Q: The target is the Superinfection immunity protein from a Verrucomicrobiaceae bacterium.

Target sequence: MTPKQAVRWEKHRDDGKEWYVLLWGIFAYGVPMVAFWTLYFRYTAPEMGLPRAILTNMAIHLTCGFFLGILMWGSGERKYLKYRAGLKKADARQTTTSES

Starting minibinder: PPPLNGKQKKAILLNIHFPTSFLKGVVRDDIREAAADAGLPEEEVEEELEAGEEAVDGLAEYLAAVTL

Computed backbone of the complex, before any changes:
Amino acid sequence: MTPKQAVRWEKHRDDGKEWYVLLWGIFAYGVPMVAFWTLYFRYTAPEMGLPRAILTNMAIHLTCGFFLGILMWGSGERKYLKYRAGLKKADARQTTTSES
Amino acid sequence: PPPLNGKQKKAILLNIHFPTSFLKGVVRDDIREAAADAGLPEEEVEEELEAGEEAVDGLAEYLAAVTL
Repeated sequence: MTPKQAVRWEKHRDDGKEWYVLLWGIFAYGVPMVAFWTLYFRYTAPEMGLPRAILTNMAIHLTCGFFLGILMWGSGERKYLKYRAGLKKADARQTTTSES
Repeated sequence: PPPLNGKQKKAILLNIHFPTSFLKGVVRDDIREAAADAGLPEEEVEEELEAGEEAVDGLAEYLAAVTL
């Protein structure tokens, strides 16, 4: 994780896990997938009807988007904490060297 | 709700397959990264990978059960 990435992740941390999952899992991933695949059904299987196609795709893609958002949050938080731990180690080494 | 024909069932199964396959890849990559960071032995990494794949397969089966 780069310093720029860490700064961006701190903003996500301030917004909270729930907002991150909603923004990236649901709106950035889930909603576009629902739209795309509902249009796909409209074109390839129009006999299904629009309401059923929408509900089916919402069940599939919002569920998958929700879990994807949770995984992305977990991965980002792990990387951020590893980055912060590396900074603490570097500071501790410098402090110890200065005392010597 | 009316029964689905074979064409509609195939379309729904494709809609489940693509996102769950993608999710499985993300889970696998995340497990490998976390295991590398923790220095886990390969035996534990393989167990975690298998557990992750089984969890995503379970999600796919559930989505098929509620949509088909």

A: All structures and effects on binding here are computed predictions, not measurements.

Q: Binder I16, in the first helix, rests against target I60. What does I to W at position 16 do?

A: Predicted binding is far weaker, with no reliable placement of the binder. Tryptophan is probably too bulky here.

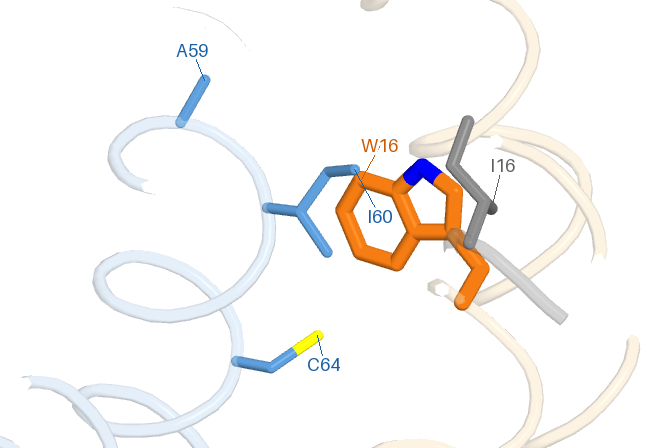
I16W near target A59, I60 and C64, with the old side chain gray, the new one orange and target residues blue. Dashes in these pictures mark polar contacts in a single prediction; only those that persist from model to model count as bonds in the text.

Q: What about N to D at position 15? The asparagine touches target W37 and F41 and hydrogen-bonds to N57.

A: Computed binding goes up, making this the running best. Aspartate keeps the aromatic contacts, adds I60 and hydrogen-bonds to H61 instead of N57. Its carboxylate may suit the histidine better.

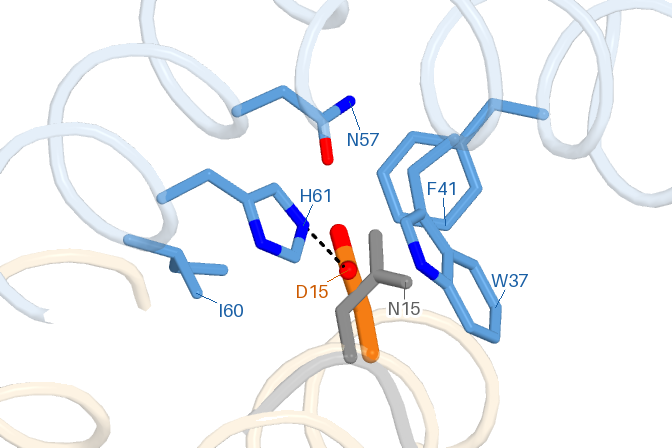
N15D with target W37, F41, N57, I60 and H61.

Q: Next come I to M at 16, D to Y at 30, A to K at 34 and L to Y at 59. The old residues meet target I60, S75 and R78, R78, and F67, respectively.

A: Together they are expected to hurt greatly, and the complex becomes uncertain. Removing an acid and adding a lysine beside R78 could be costly, but no mutation is isolated.

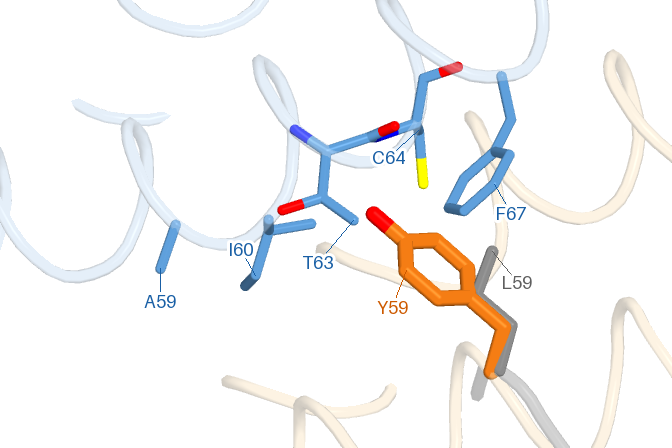
L59Y, laid onto the earlier pose, with target A59, I60, T63, C64 and F67.

Q: And L to W at 4, I to F at 16, E to N at 33 and L to Y at 59? These positions contact target R52, I60, the R78 and K79 pair, and F67.

A: Predicted binding is much weaker, without a dependable structure. Crowding by the aromatic rings or loss of E33's salt bridges could be responsible.

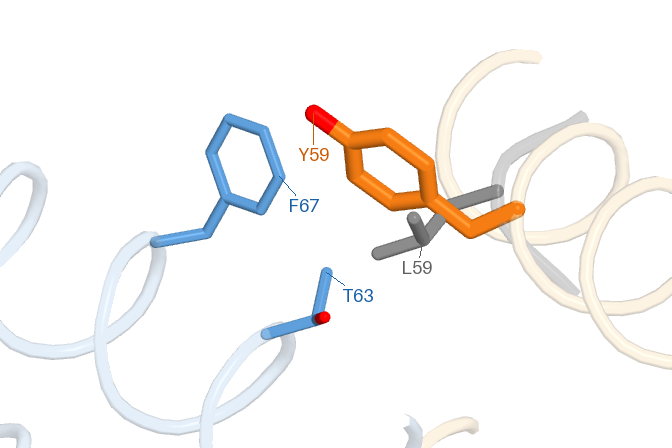
L59Y, superimposed on the earlier pose, with target T63 and F67.

Q: Binder I12 nestles among target F41, M48 and T56. How does I to M at position 12 fare?

A: It is predicted to be very harmful, leaving the binding mode unresolved. Methionine is also hydrophobic, so isoleucine's compact, branched shape seems to matter.

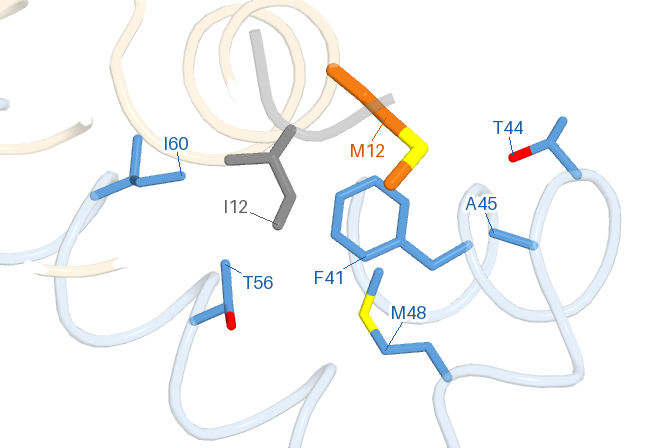
I12M, laid onto the earlier pose, with target F41, T44, A45, M48, T56 and I60.

Q: What about E to D at position 33, where the binder forms salt bridges with target R78 and K79?

A: Computed binding is about level, and the running best stands. The shorter acid only grazes both residues, suggesting these bridges are dispensable.

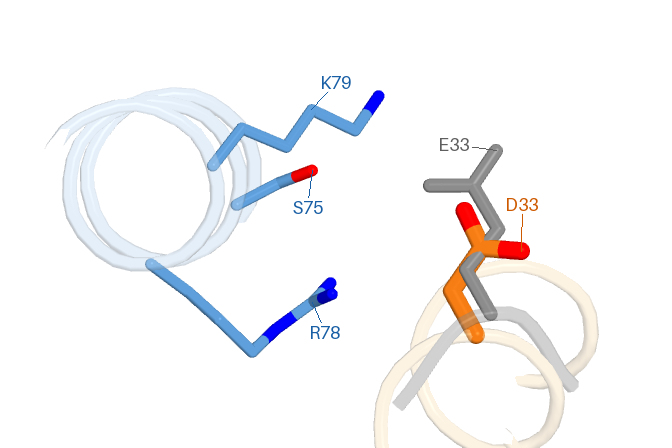
E33D with target S75, R78 and K79.

Q: Binder F18 leans on target W37. What follows from F to M at position 18?

A: Predicted binding is stronger, and this becomes the running best. Methionine keeps W37 and reaches target M33, perhaps through its flexibility. Elsewhere, binder T67 loses contact with I60.

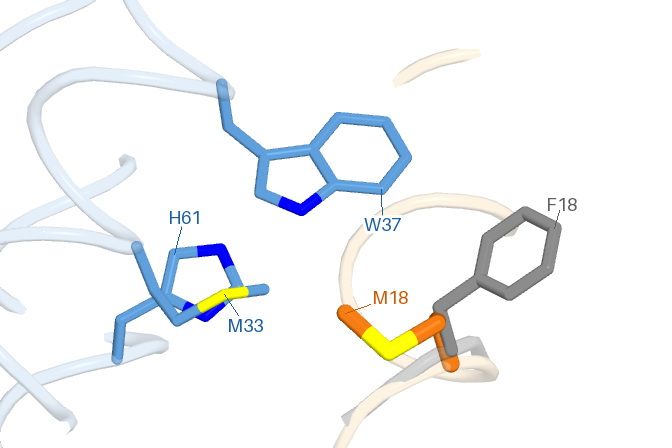
F18M with target M33, W37 and H61.

Q: Suppose we take D back to N at position 15, where aspartate touches target W37, F41 and I60 and hydrogen-bonds to H61.

A: That is expected to hurt, so D15 stays. Asparagine keeps the H61 bond but loses I60, while binder F22 loses Y29 and T67 regains I60. The hydrogen bond alone apparently does not explain aspartate's advantage; charge may contribute.

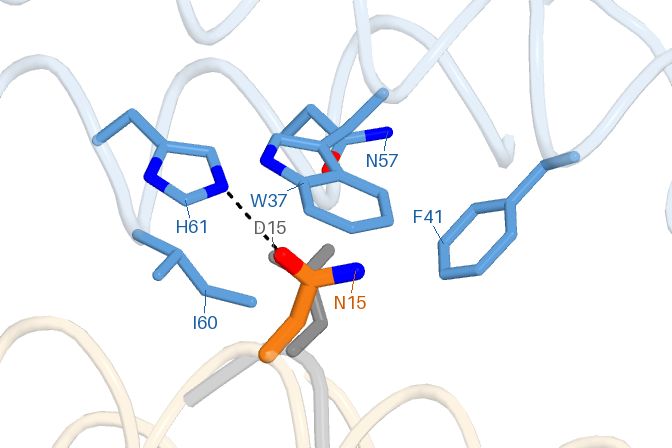
D15N with target W37, F41, N57, I60 and H61.

Q: Consider P to V at 3, V to A at 27, D to S at 37 and L to M at 63. P3 has no lasting contact, V27 touches target L71, D37 pairs with R78 and K82, and L63 meets I60 and T63.

A: Computed binding drops sharply, and no trustworthy complex emerges. Lost hydrophobic packing and lost charge pairing are both plausible causes.

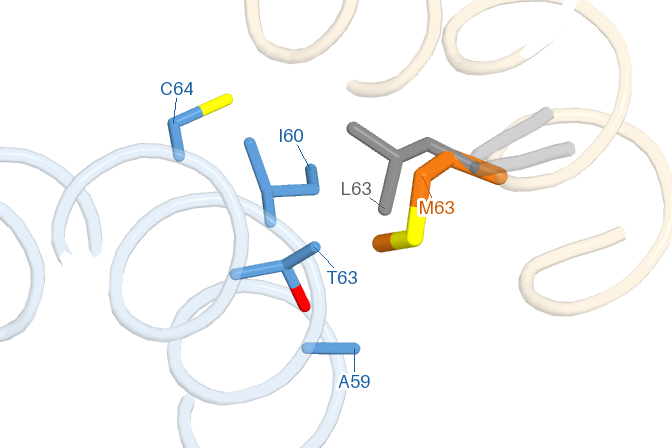
L63M, laid onto the earlier pose, with target A59, I60, T63 and C64.

Q: What of I to M at 16, P to N at 19, D to F at 30 and L to V at 63? I16 and L63 share target I60, P19 touches H61 and C64, and D30 pairs with R78.

A: The set is predicted to be very harmful, with the binder's position uncertain. Disturbed packing around I60 may contribute, though the effects cannot be separated.

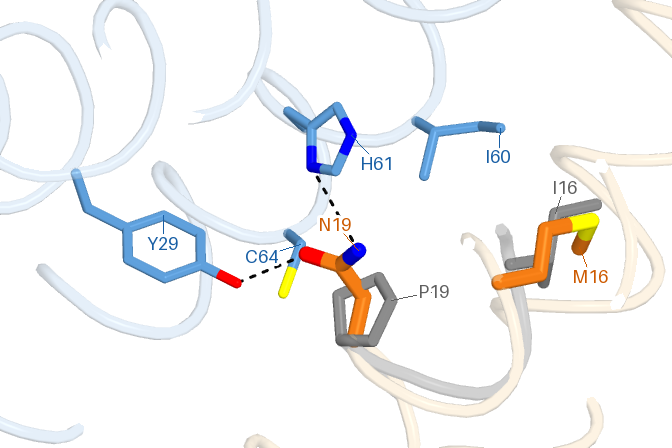
P19N and I16M with target Y29, I60, H61 and C64.

Q: With M18 in place, what does E to D at position 33 do to the pairing with target R78 and K79?

A: It is again predicted to be harmless, though not kept. Aspartate hardly reaches either partner, and binder T67 regains I60. This position seems tolerant of a shorter acid.

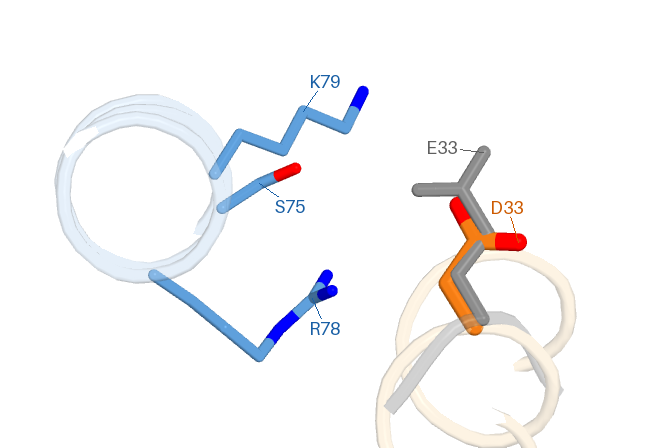
E33D beside target S75, R78 and K79.

Q: Now take K to S at 7, D to N at 15, M to F at 18 and R to K at 28. K7 skims target T44, D15 bonds to H61, M18 touches M33 and W37, and R28 has no stable partner.

A: Predicted binding is far weaker. S7 and K28 contribute little contact, N15 bonds to N57 and H61 but loses I60, and F18 loses M33. Undoing both earlier gains probably explains much of the drop, despite a new hydrogen bond from binder N5 to E47.

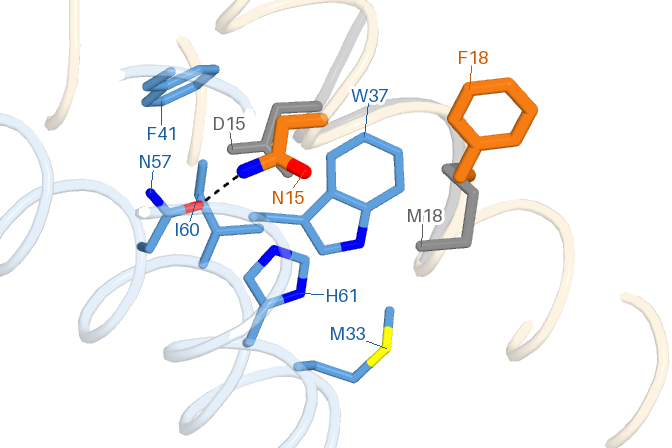
D15N and M18F with target M33, W37, F41, N57, I60 and H61.

Q: How about P to S at 1, K to Q at 7, Q to A at 8 and P to A at 19? P1 and K7 brush target R52 and T44, Q8 rests on M48, and P19 on H61 and C64.

A: Computed binding goes up, and all four enter the running best. Q7 hydrogen-bonds to the T44 backbone, while S1, A8 and A19 make only faint contact. Binder N5 bonds to E47 and T67's backbone to R52, though L23 loses L71. Removing a mid-helix proline may steady the helix, but no single mutation can be credited.

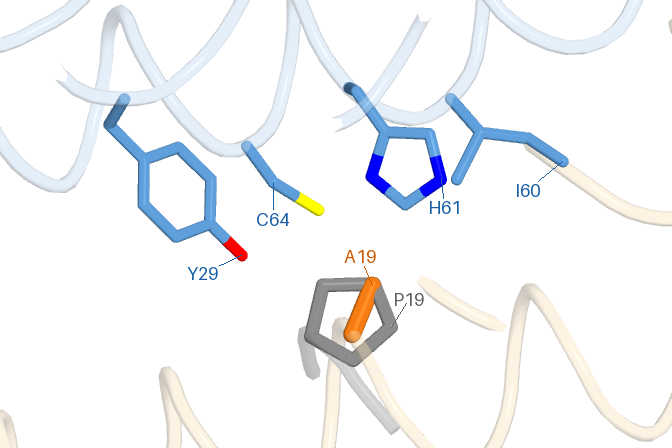
P19A with target Y29, I60, H61 and C64.

Q: Next are N to S at 5, P to S at 41, A to K at 51 and A to V at 64. Only N5 has a steady partner, target E47.

A: Predicted binding is essentially unchanged, so none is kept. Serine preserves the E47 hydrogen bond and the others stay clear of the target, which likely explains the tolerance. Binder V26 loses L71.

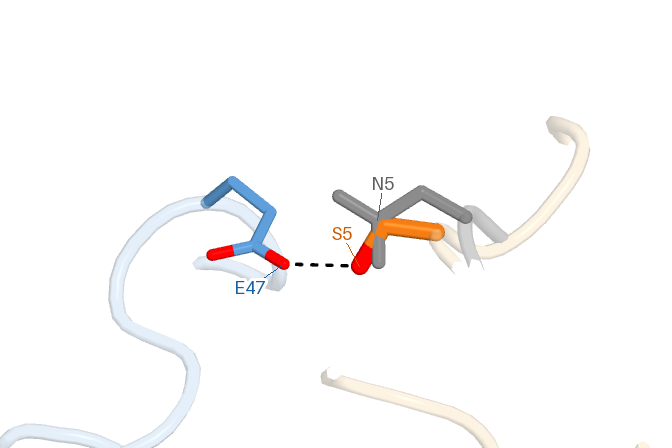
N5S with target E47.

Q: And N to L at 5, I to K at 12, E to D at 33 and L to Y at 68? N5 bonds to target E47, I12 sits among F41, M48 and T56, E33 pairs with R78 and K79, and L68 grazes R52.

A: This variant is expected to hurt badly, and yields no credible arrangement. Lysine in the hydrophobic site at 12 is a likely culprit, since even methionine is poorly tolerated there.

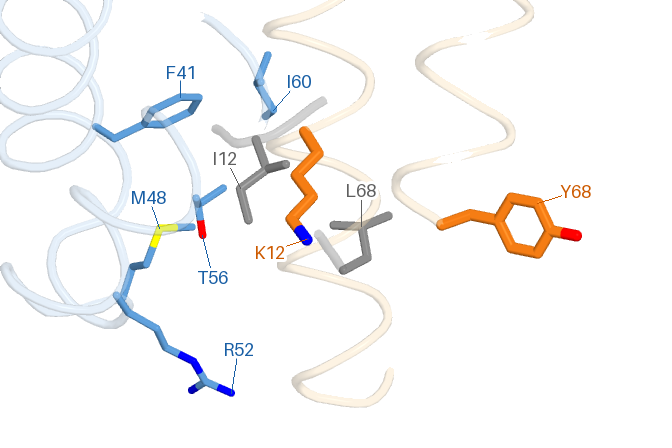
I12K and L68Y with target F41, M48, R52, T56 and I60.

Q: Binder D30 forms a salt bridge with target R78. What does D to E at position 30 bring?

A: Computed binding holds about steady, and D30 stays. Glutamate keeps the bridge and hydrogen-bonds to S75, while binder A34 loses R78. Either acid seems to serve.

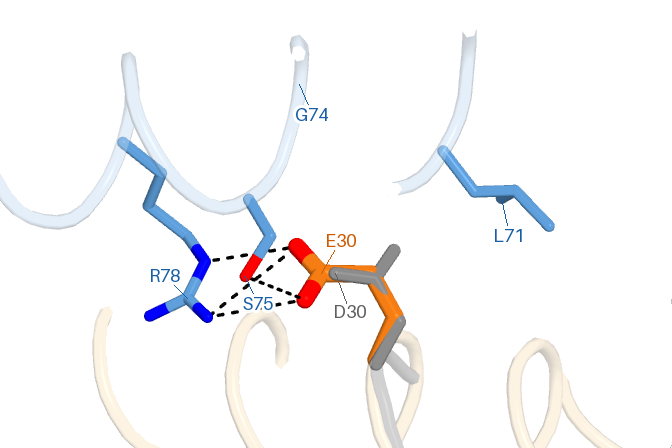
D30E with target L71, G74, S75 and R78.

Q: Which design is best overall?

A: The one carrying S1, Q7, A8, D15, M18 and A19. Its predicted binding is far stronger than the start's, with a confidently modelled interface.

Final sequence: SPPLNGQAKKAILLDIHMATSFLKGVVRDDIREAAADAGLPEEEVEEELEAGEEAVDGLAEYLAAVTL

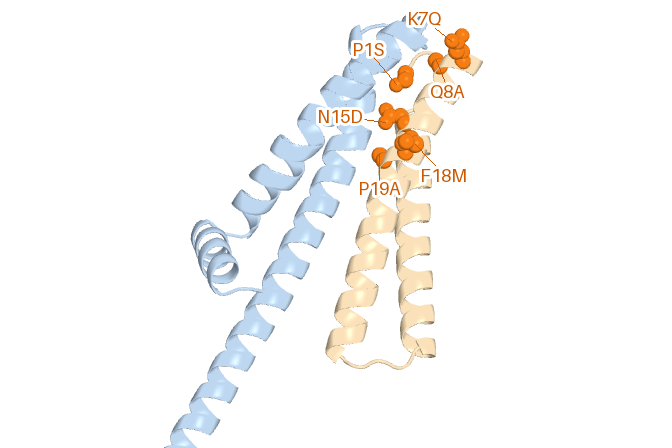
The final complex, with the target pale blue, the binder pale orange and side chains that differ from the start as orange spheres.

Q: What does this target want from a binder?

A: The predictions favor isoleucine at binder positions 12 and 16, against target F41, M48, T56 and I60. They prefer aspartate to asparagine at 15, beside H61, and methionine to phenylalanine at 18, beside W37. Binder F22, L23, V26, V27, L59 and L63 extend the hydrophobic face over target I60, F67, L68 and L71, though none is tested alone.

At one end, small polar residues at binder 5 bond to target E47, and Q7 and A19 belong to a favorable combination. At the other, acids at 30, 33 and 37 face target R78, K79 and K82, with either acid tolerated at 30 or 33. Above all, the predictions argue against tryptophan at 16 and methionine at 12, and every variant that replaces either isoleucine fares much worse.